Mutations in a nanobody directed at a Bursaphelenchus molybdopterin synthase sulfur carrier subunit

The nanobody covered a largely nonpolar patch of strands on the molybdopterin synthase sulfur carrier subunit from Bursaphelenchus, along with a neighbouring loop and the C-terminal tail. All structures and outcomes reported here were computed with a structural model and, though plausible, have not been checked by experiment.

Target sequence: MPVKVLLFGKAAELAGKKETFLEVHGEIRYETLLSNVFDSLPELNTIRENCVIAVDQKYGSTNEWFHIKDNTEIAIIPPLSGG

Starting nanobody sequence: QVQLQESGGGLVQAGGSLRLSCAVSGITFEIEMQYWYRQAPGKQRELVAIIAEGEFKAYADSAKGRFTISRDNTKNTVYLQMDNLKPEDTAVYYCNAQNDDGEYWGQGTQVTVSS

Here is the predicted structure of the unmutated complex.
Amino acid sequence: MPVKVLLFGKAAELAGKKETFLEVHGEIRYETLLSNVFDSLPELNTIRENCVIAVDQKYGSTNEWFHIKDNTEIAIIPPLSGG
Amino acid sequence: QVQLQESGGGLVQAGGSLRLSCAVSGITFEIEMQYWYRQAPGKQRELVAIIAEGEFKAYADSAKGRFTISRDNTKNTVYLQMDNLKPEDTAVYYCNAQNDDGEYWGQGTQVTVSS
């Protein structure tokens, strides 16, 4: 069952939608999750280096593993100007 | 024109709490994203909390479980409730708002946590 991905701001603009779904389940490392997201949404590659990816309302974690379930929410938060 | 004004900062003992406010005025369009950042002396500014349309919220790992972002749309105000404060939370806290037209910053409010 696909997992919901929320898109905000510039990410939503580039993708042309505010939500989408990915086939990602189980234990996954952050780097692998990141790759799956941007492989599925290649239109976001222009902002990839600066996007913040949140899983269940947390970002910047040092945790290497995420447990992705049917009710997991992934969010793509657009890059901010450097200020 | 759009203006953001922070308030609620101050001096507090470690373990204490503060609530920051960010009032938005002069807006003629929808604000999509609102953020709290902080910057300690000599350090880079870091993103602490996010609130977006649909009441989406997210937090930096360092803030999750201690800080809570919220919004009162009737007052066009975003809050940051900070609990269990630590000396390393000492910084100037800034609110930020974004929409399709641009990005807006407040002037900042100082938070100082003493041991």

Residues are numbered sequentially along each chain, without an antibody numbering scheme. A script chose the mutations, all in the binder. Each round was built on, and compared with, the best design so far, called the template.

Round 1 changed F to Y at position 56, in CDR2, where the ring lay against target L6, F8, A75 and I77. Binding was predicted to be stronger, and the variant became the template. Tyrosine kept those contacts and also reached target Q57. It probably suited a site where a nonpolar surface meets a polar rim.

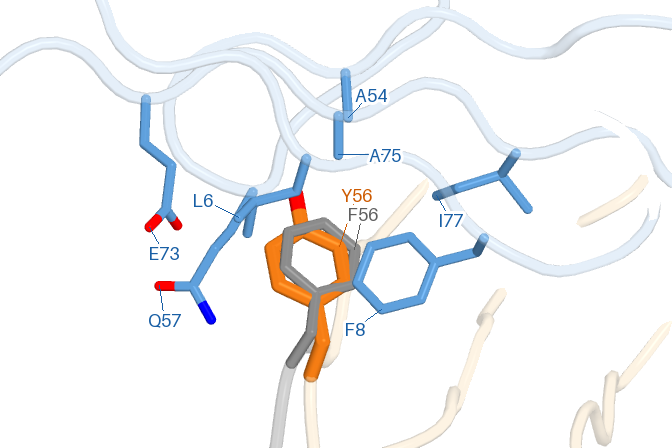
F to Y at position 56 near target L6, F8, Q57, A75 and I77, with the old side chain gray, the new one orange and target residues blue. These views use one predicted model apiece and draw its polar contacts as dashes; only those that persist from model to model count as bonds in the text.

Round 2 combined K to I at position 57, A to V at position 58 and Q to E at position 98. In CDR2, the K57 backbone hydrogen-bonded to target Q57, and A58 rested against target Q57 and Y59. In CDR3, Q98 touched target L80 and bonded to its backbone. Predicted affinity fell sharply. I57 kept the backbone bond, V58 additionally met target A54 and K58, and E98 only grazed target P79. Binder L47 and A49 lost their backbone bonds to target Y59. No single mutation could be blamed from this round.

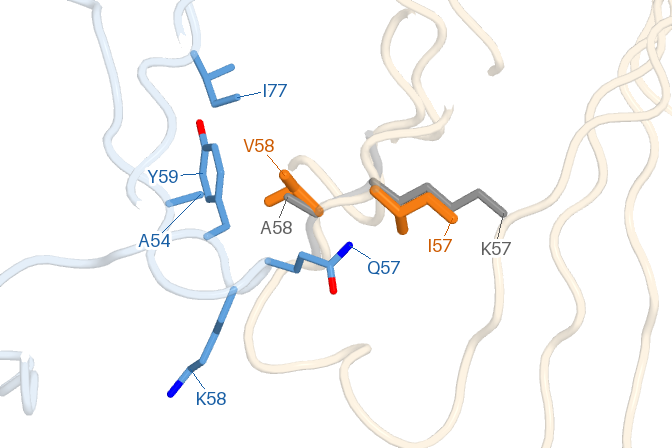
K to I at position 57 and A to V at position 58, near target A54, Q57, K58 and Y59.

Round 3 introduced Q to H at position 34, A to V at position 58 and Q to E at position 98. Q34, in CDR1, had no lasting target contact, while A58 faced the target's Q57–Y59 loop and Q98 its L80. The variant was predicted to bind far less avidly than the template. H34 made no stable contact either, and E98 touched target L80 and bonded to the backbone of target S81. V58 again reached target A54 and K58, while binder A49 and I50 lost their hold on target Y59, suggesting a disturbed fit along that loop.

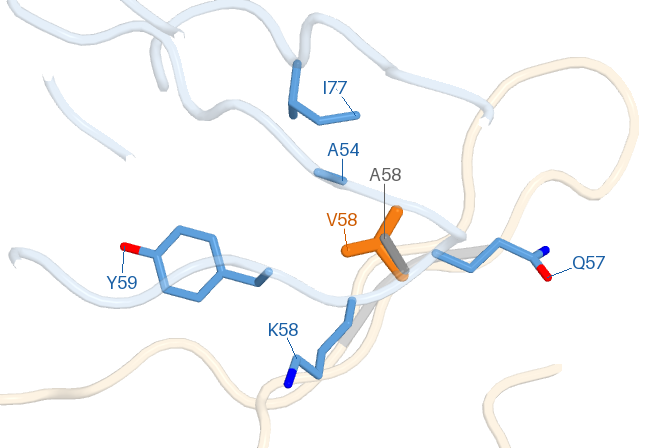
A to V at position 58, near target A54, Q57, K58 and Y59.

Round 4 changed Y to L at position 56, Y to F at position 59 and E to D at position 103. Y56 covered the strand patch, binder Y59 paired backbone to backbone with target Q57 and Y59, and E103 in CDR3 brushed target L80 and S81. Modelled binding was much weaker. F59 preserved the pairing and D103 bonded to the backbone of target S81, but L56 touched only target F8. Reduced coverage of the patch was a plausible cause, though not an isolated one.

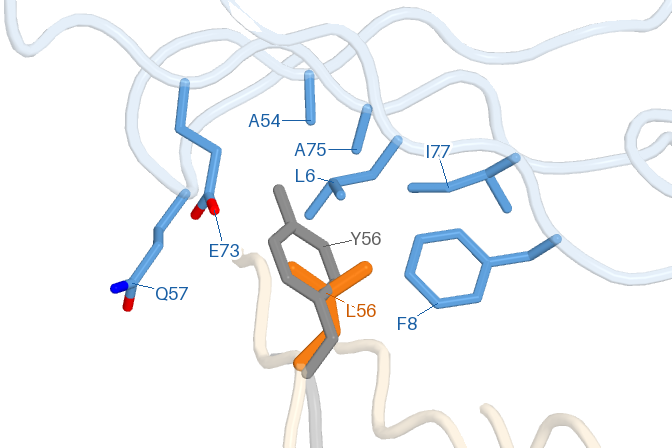
Y to L at position 56, near target L6, F8, Q57, A75 and I77.

Round 5 tested A to V at position 58 alone, replacing the methyl group that sat against target Q57 and Y59. Computed affinity dropped steeply. Valine added a contact with target A54, but binder A49 lost its backbone bond to target Y59, and binder I50 no longer touched that residue. The branched side chain probably wedged these segments apart, which could also account for the losses in rounds 2 and 3.

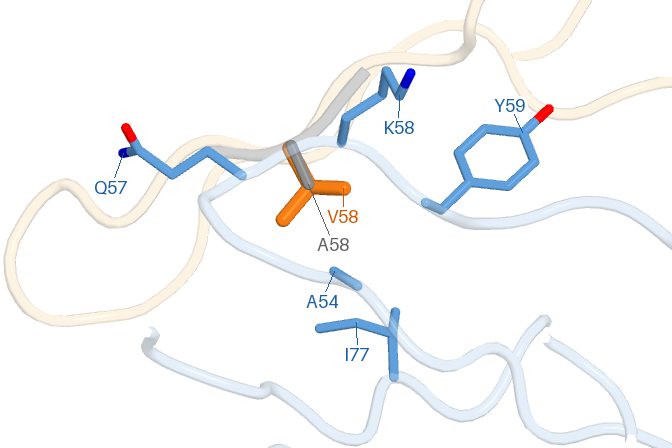
A to V at position 58 as a single mutation, near target A54, Q57 and Y59.

Round 6 changed only Q to H at position 34, a residue without a persistent target contact. The variant was expected to bind about as well as the template, which was retained. Histidine did not engage the target either, consistent with a position that contributed little to the interface.

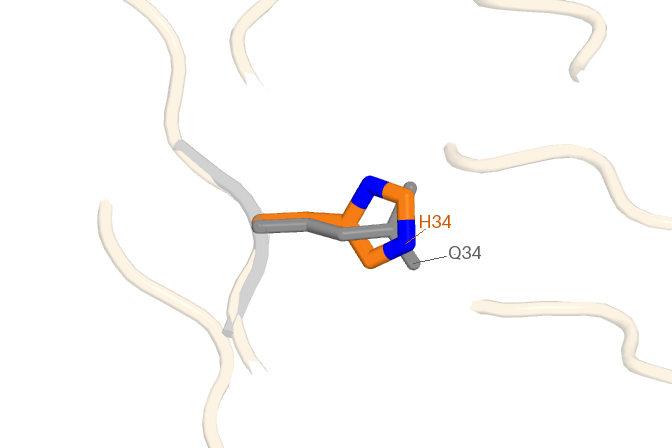
Q to H at position 34, with no target residue near enough to draw.

Round 7 changed M to S at position 33, in CDR1, where methionine leaned on target F8. Binding was predicted to be much weaker. Serine made no lasting contact, and binder Y35 and Y56 lost target P79 and I77, respectively. A short polar side chain probably could not replace the long nonpolar one beside the target's aromatic ring.

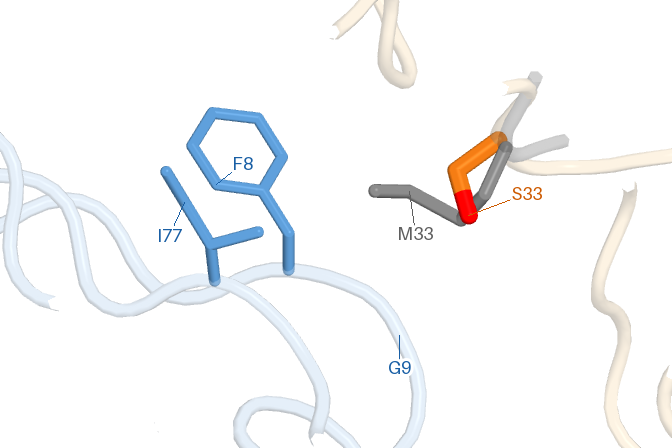
M to S at position 33, near target F8, G9 and I77.

Round 8 changed K to T at position 57, which bonded to target Q57 through its backbone. Predicted affinity stayed about level, and the mutation was not kept. Threonine preserved that bond and added another to the same residue. The extra bond may have brought little because exposed polar groups can bond to water instead.

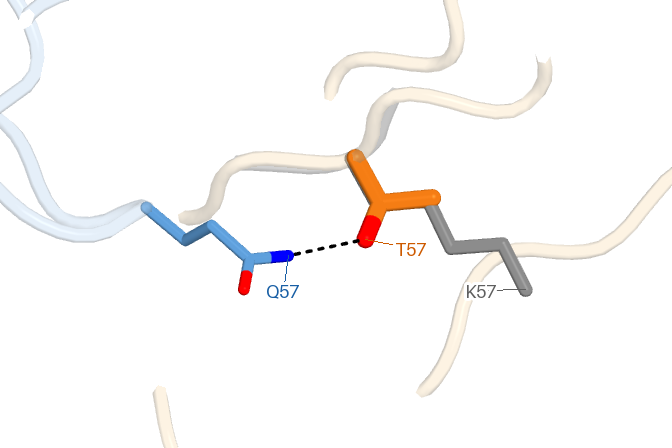
K to T at position 57, beside target Q57.

Round 9 changed Y to M at position 56, replacing the ring that spanned target L6, F8, Q57, A75 and I77. The variant was predicted to bind less avidly than the template. Methionine kept target F8, A75 and I77 but missed L6 and Q57, and binder A49 and K57 lost backbone bonds to the target loop. A flexible chain seemed a poorer match for this surface than a flat ring.

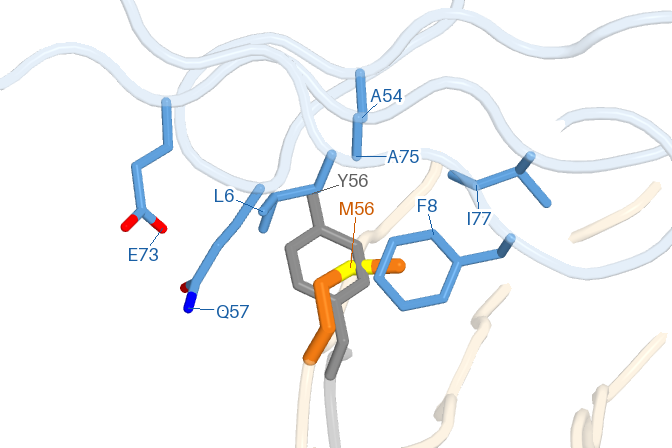
Y to M at position 56, near target L6, F8, Q57, A75 and I77.

Round 10 changed G to T at position 102, a CDR3 residue with no regular target contact. Modelled binding was stronger, and the variant became the template. Threonine only brushed target L80, while binder E103 gained a hydrogen bond to target S81 and binder V48 a backbone bond to target Y59. Each bond had also appeared in a neutral variant, so the contacts did not explain the gain well. Replacing glycine may have steadied CDR3.

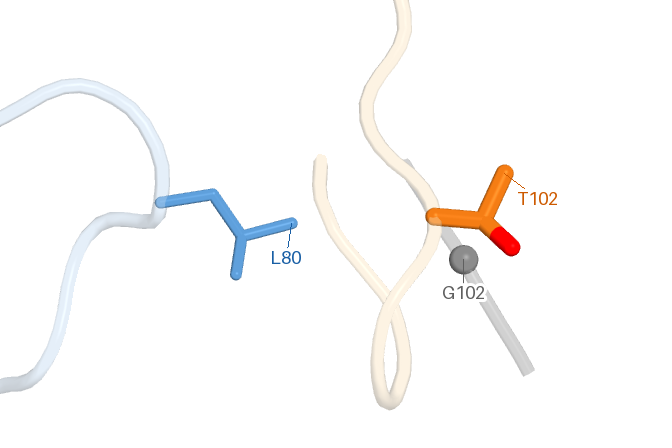
G to T at position 102, beside target L80.

Round 11 changed Y to I at position 56, where tyrosine now touched target L6, F8, Q57 and A75. Computed affinity went down. Isoleucine retained only target L6 and F8, and the backbone bonds from binder A49 and K57 were lost, as with methionine. Nonpolar character alone apparently did not substitute for the breadth of an aromatic ring.

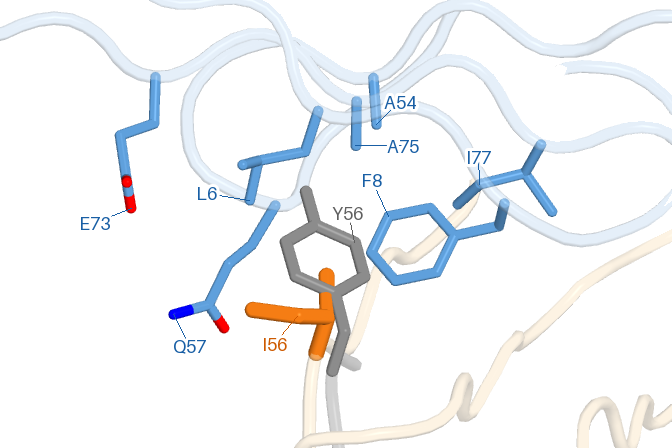
Y to I at position 56, near target L6, F8, Q57 and A75.

Round 12 applied A to V at position 58 to the current template, in which alanine still adjoined target Q57 and Y59. The variant was expected to bind far less avidly. Valine reached target A54 and K58, while binder V48, A49 and I50 all lost their interactions with target Y59. Crowding was again the likely cause.

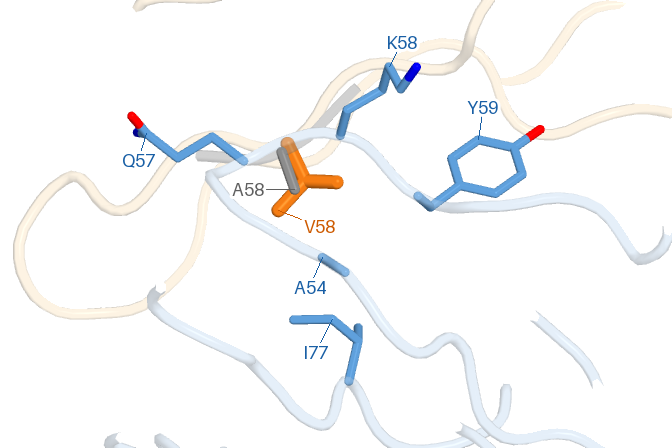
A to V at position 58 in the T102 background, near target A54, Q57, K58 and Y59.

Round 13 changed Y to H at position 35, in CDR1, where tyrosine lay against target I77 and P79. Binding was predicted to be much weaker. Histidine touched target L80 instead, binder M33 moved from target F8 to P78, and binder L47 and V48 lost backbone bonds to target Y59. The smaller, more polar ring probably filled this nonpolar site poorly and let its neighbours rearrange.

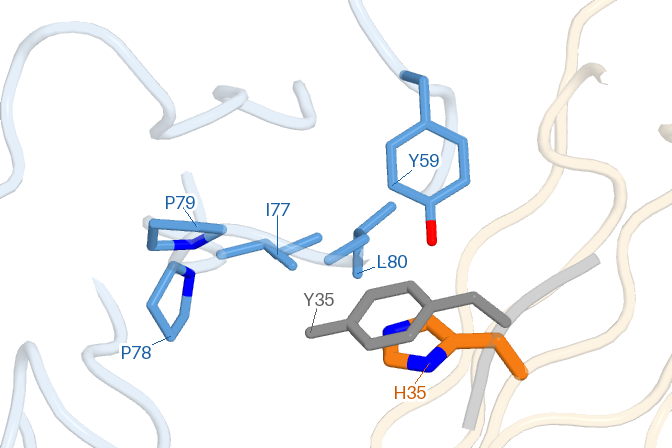
Y to H at position 35, near target Y59, I77, P79 and L80.

Round 14 combined I to P at position 50, A to L at position 52 and Q to E at position 98. In CDR2, I50 touched target Y59 and I77, and A52 touched target F8. Q98 lay against target P79 and L80 and bonded to the L80 backbone. Predicted affinity rose, and all three mutations entered the template. P50 kept the isoleucine's contacts, L52 bridged target F8 and I77, and E98 kept both interactions with target L80. Binder M33 gained target G9 and P78, and binder D100 no longer sat near the like-charged target E13. Fuller packing and less repulsion may have helped, but this round could not apportion the credit.

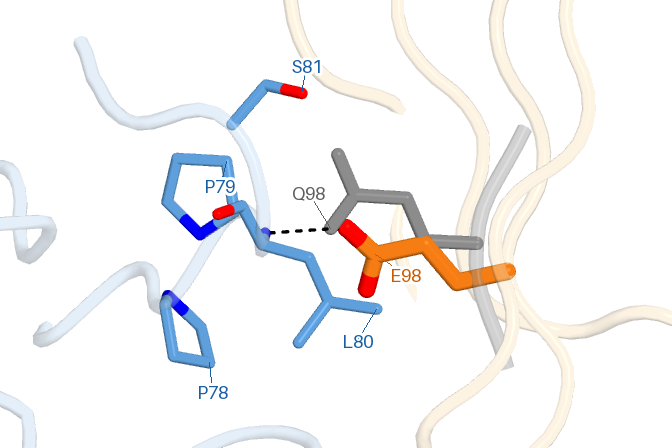
Q to E at position 98, near target P78, P79, L80 and S81.

Round 15 changed Y to P at position 35, Y to L at position 56 and Y to N at position 59. These tyrosines engaged target P79, the strand patch and the loop backbone, respectively. The variant was expected to bind far less avidly than the template. The model could not place it reliably, so no new contacts could be assigned. Losing several interface rings together, with a proline that might distort the local backbone, was a plausible explanation.

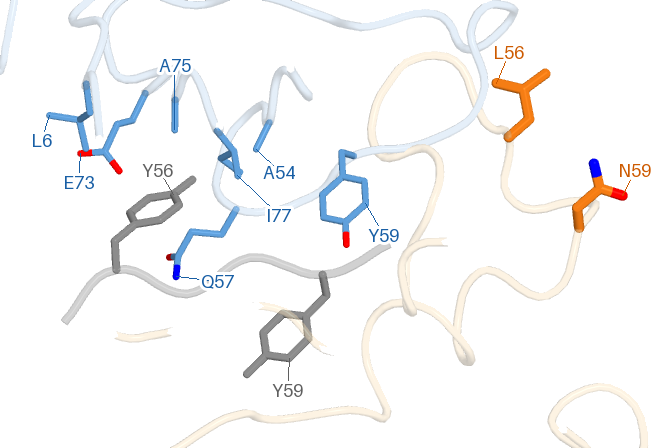
Y to L at position 56 and Y to N at position 59, laid onto the template's pose near target L6, Q57, Y59, A75 and I77.

Round 16 changed E to Q at position 98, where glutamate touched target L80 and bonded to its backbone. Modelled binding was much weaker. Glutamine kept the contact but not the bond, and binder Y37, L47 and W105 lost interactions with target G82, G83 and S81, respectively. This reversion isolated E98 as important in this template, perhaps because its carboxylate anchored the tail backbone. Glutamine had made such a bond in earlier templates, so the preference may depend on the surrounding residues.

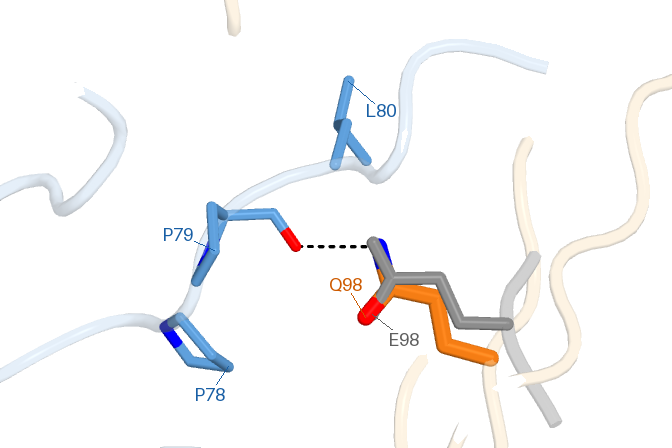
E to Q at position 98, near target P78, P79 and L80.

Round 17 combined E to F at position 53, A to L at position 58 and Y to Q at position 59. E53, in CDR2, touched target F8 and formed a salt bridge with target K18, while A58 and binder Y59 lay along the target loop. Computed affinity fell sharply. The pose shifted, with F53 meeting target F8, I77 and P78, L58 also reaching target K58 and I77, and Q59 pairing only with target Q57. Binder M33 lost target F8, G9 and P78. Bulk at position 58 and the missing salt bridge were both possible causes.

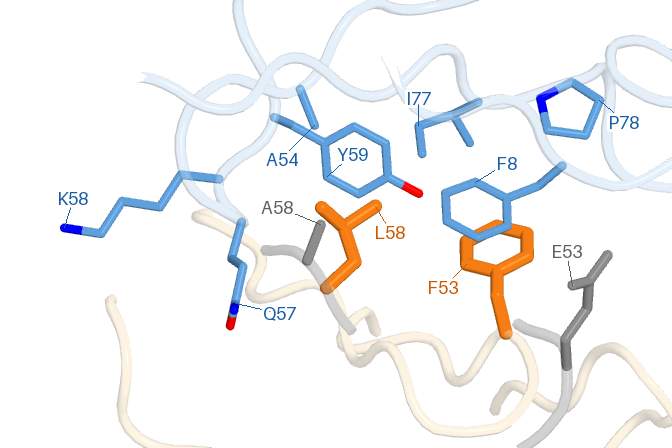
E to F at position 53 and A to L at position 58, near target F8, Q57, K58, Y59, I77 and P78.

The best design overall came from round 14 and carried P50, L52, Y56, E98 and T102. It was predicted to bind far better than the starting nanobody, with a confidently modelled interface.

Final nanobody sequence: QVQLQESGGGLVQAGGSLRLSCAVSGITFEIEMQYWYRQAPGKQRELVAPILEGEYKAYADSAKGRFTISRDNTKNTVYLQMDNLKPEDTAVYYCNAENDDTEYWGQGTQVTVSS

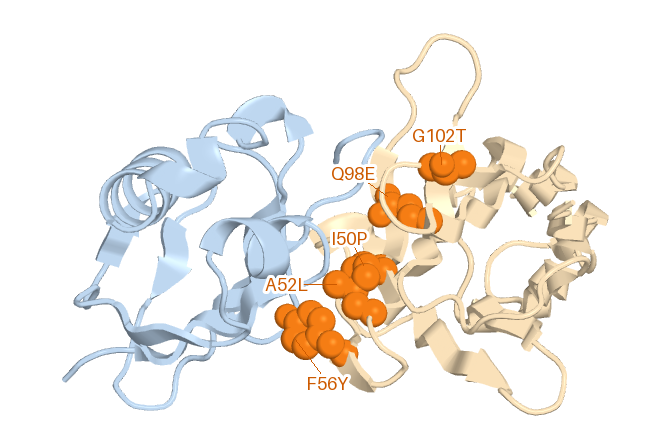
The final complex, with the target pale blue, the binder pale orange and side chains that differ from the start as orange spheres.

Taken together, the predictions favored broad nonpolar coverage of target L6, F8, A75, I77 and P79. This meant an aromatic ring, preferably tyrosine, at binder position 56, a long nonpolar side chain at 33 and tyrosine at 35. P50 and L52 fitted this surface too, although neither was tested alone. Along the target's Q57–Y59 loop, the model favored backbone hydrogen bonds from binder residues 47–49, 57 and 59–61, with a small alanine at 58. At the target's tail, it favored glutamate at 98 alongside P50 and L52, and threonine over glycine at 102. Binder positions 34 and 57 tolerated the single mutations tried. The changes to avoid, according to the predictions, were a larger side chain at 58, an aliphatic one at 56, and smaller, more polar ones at 33 or 35.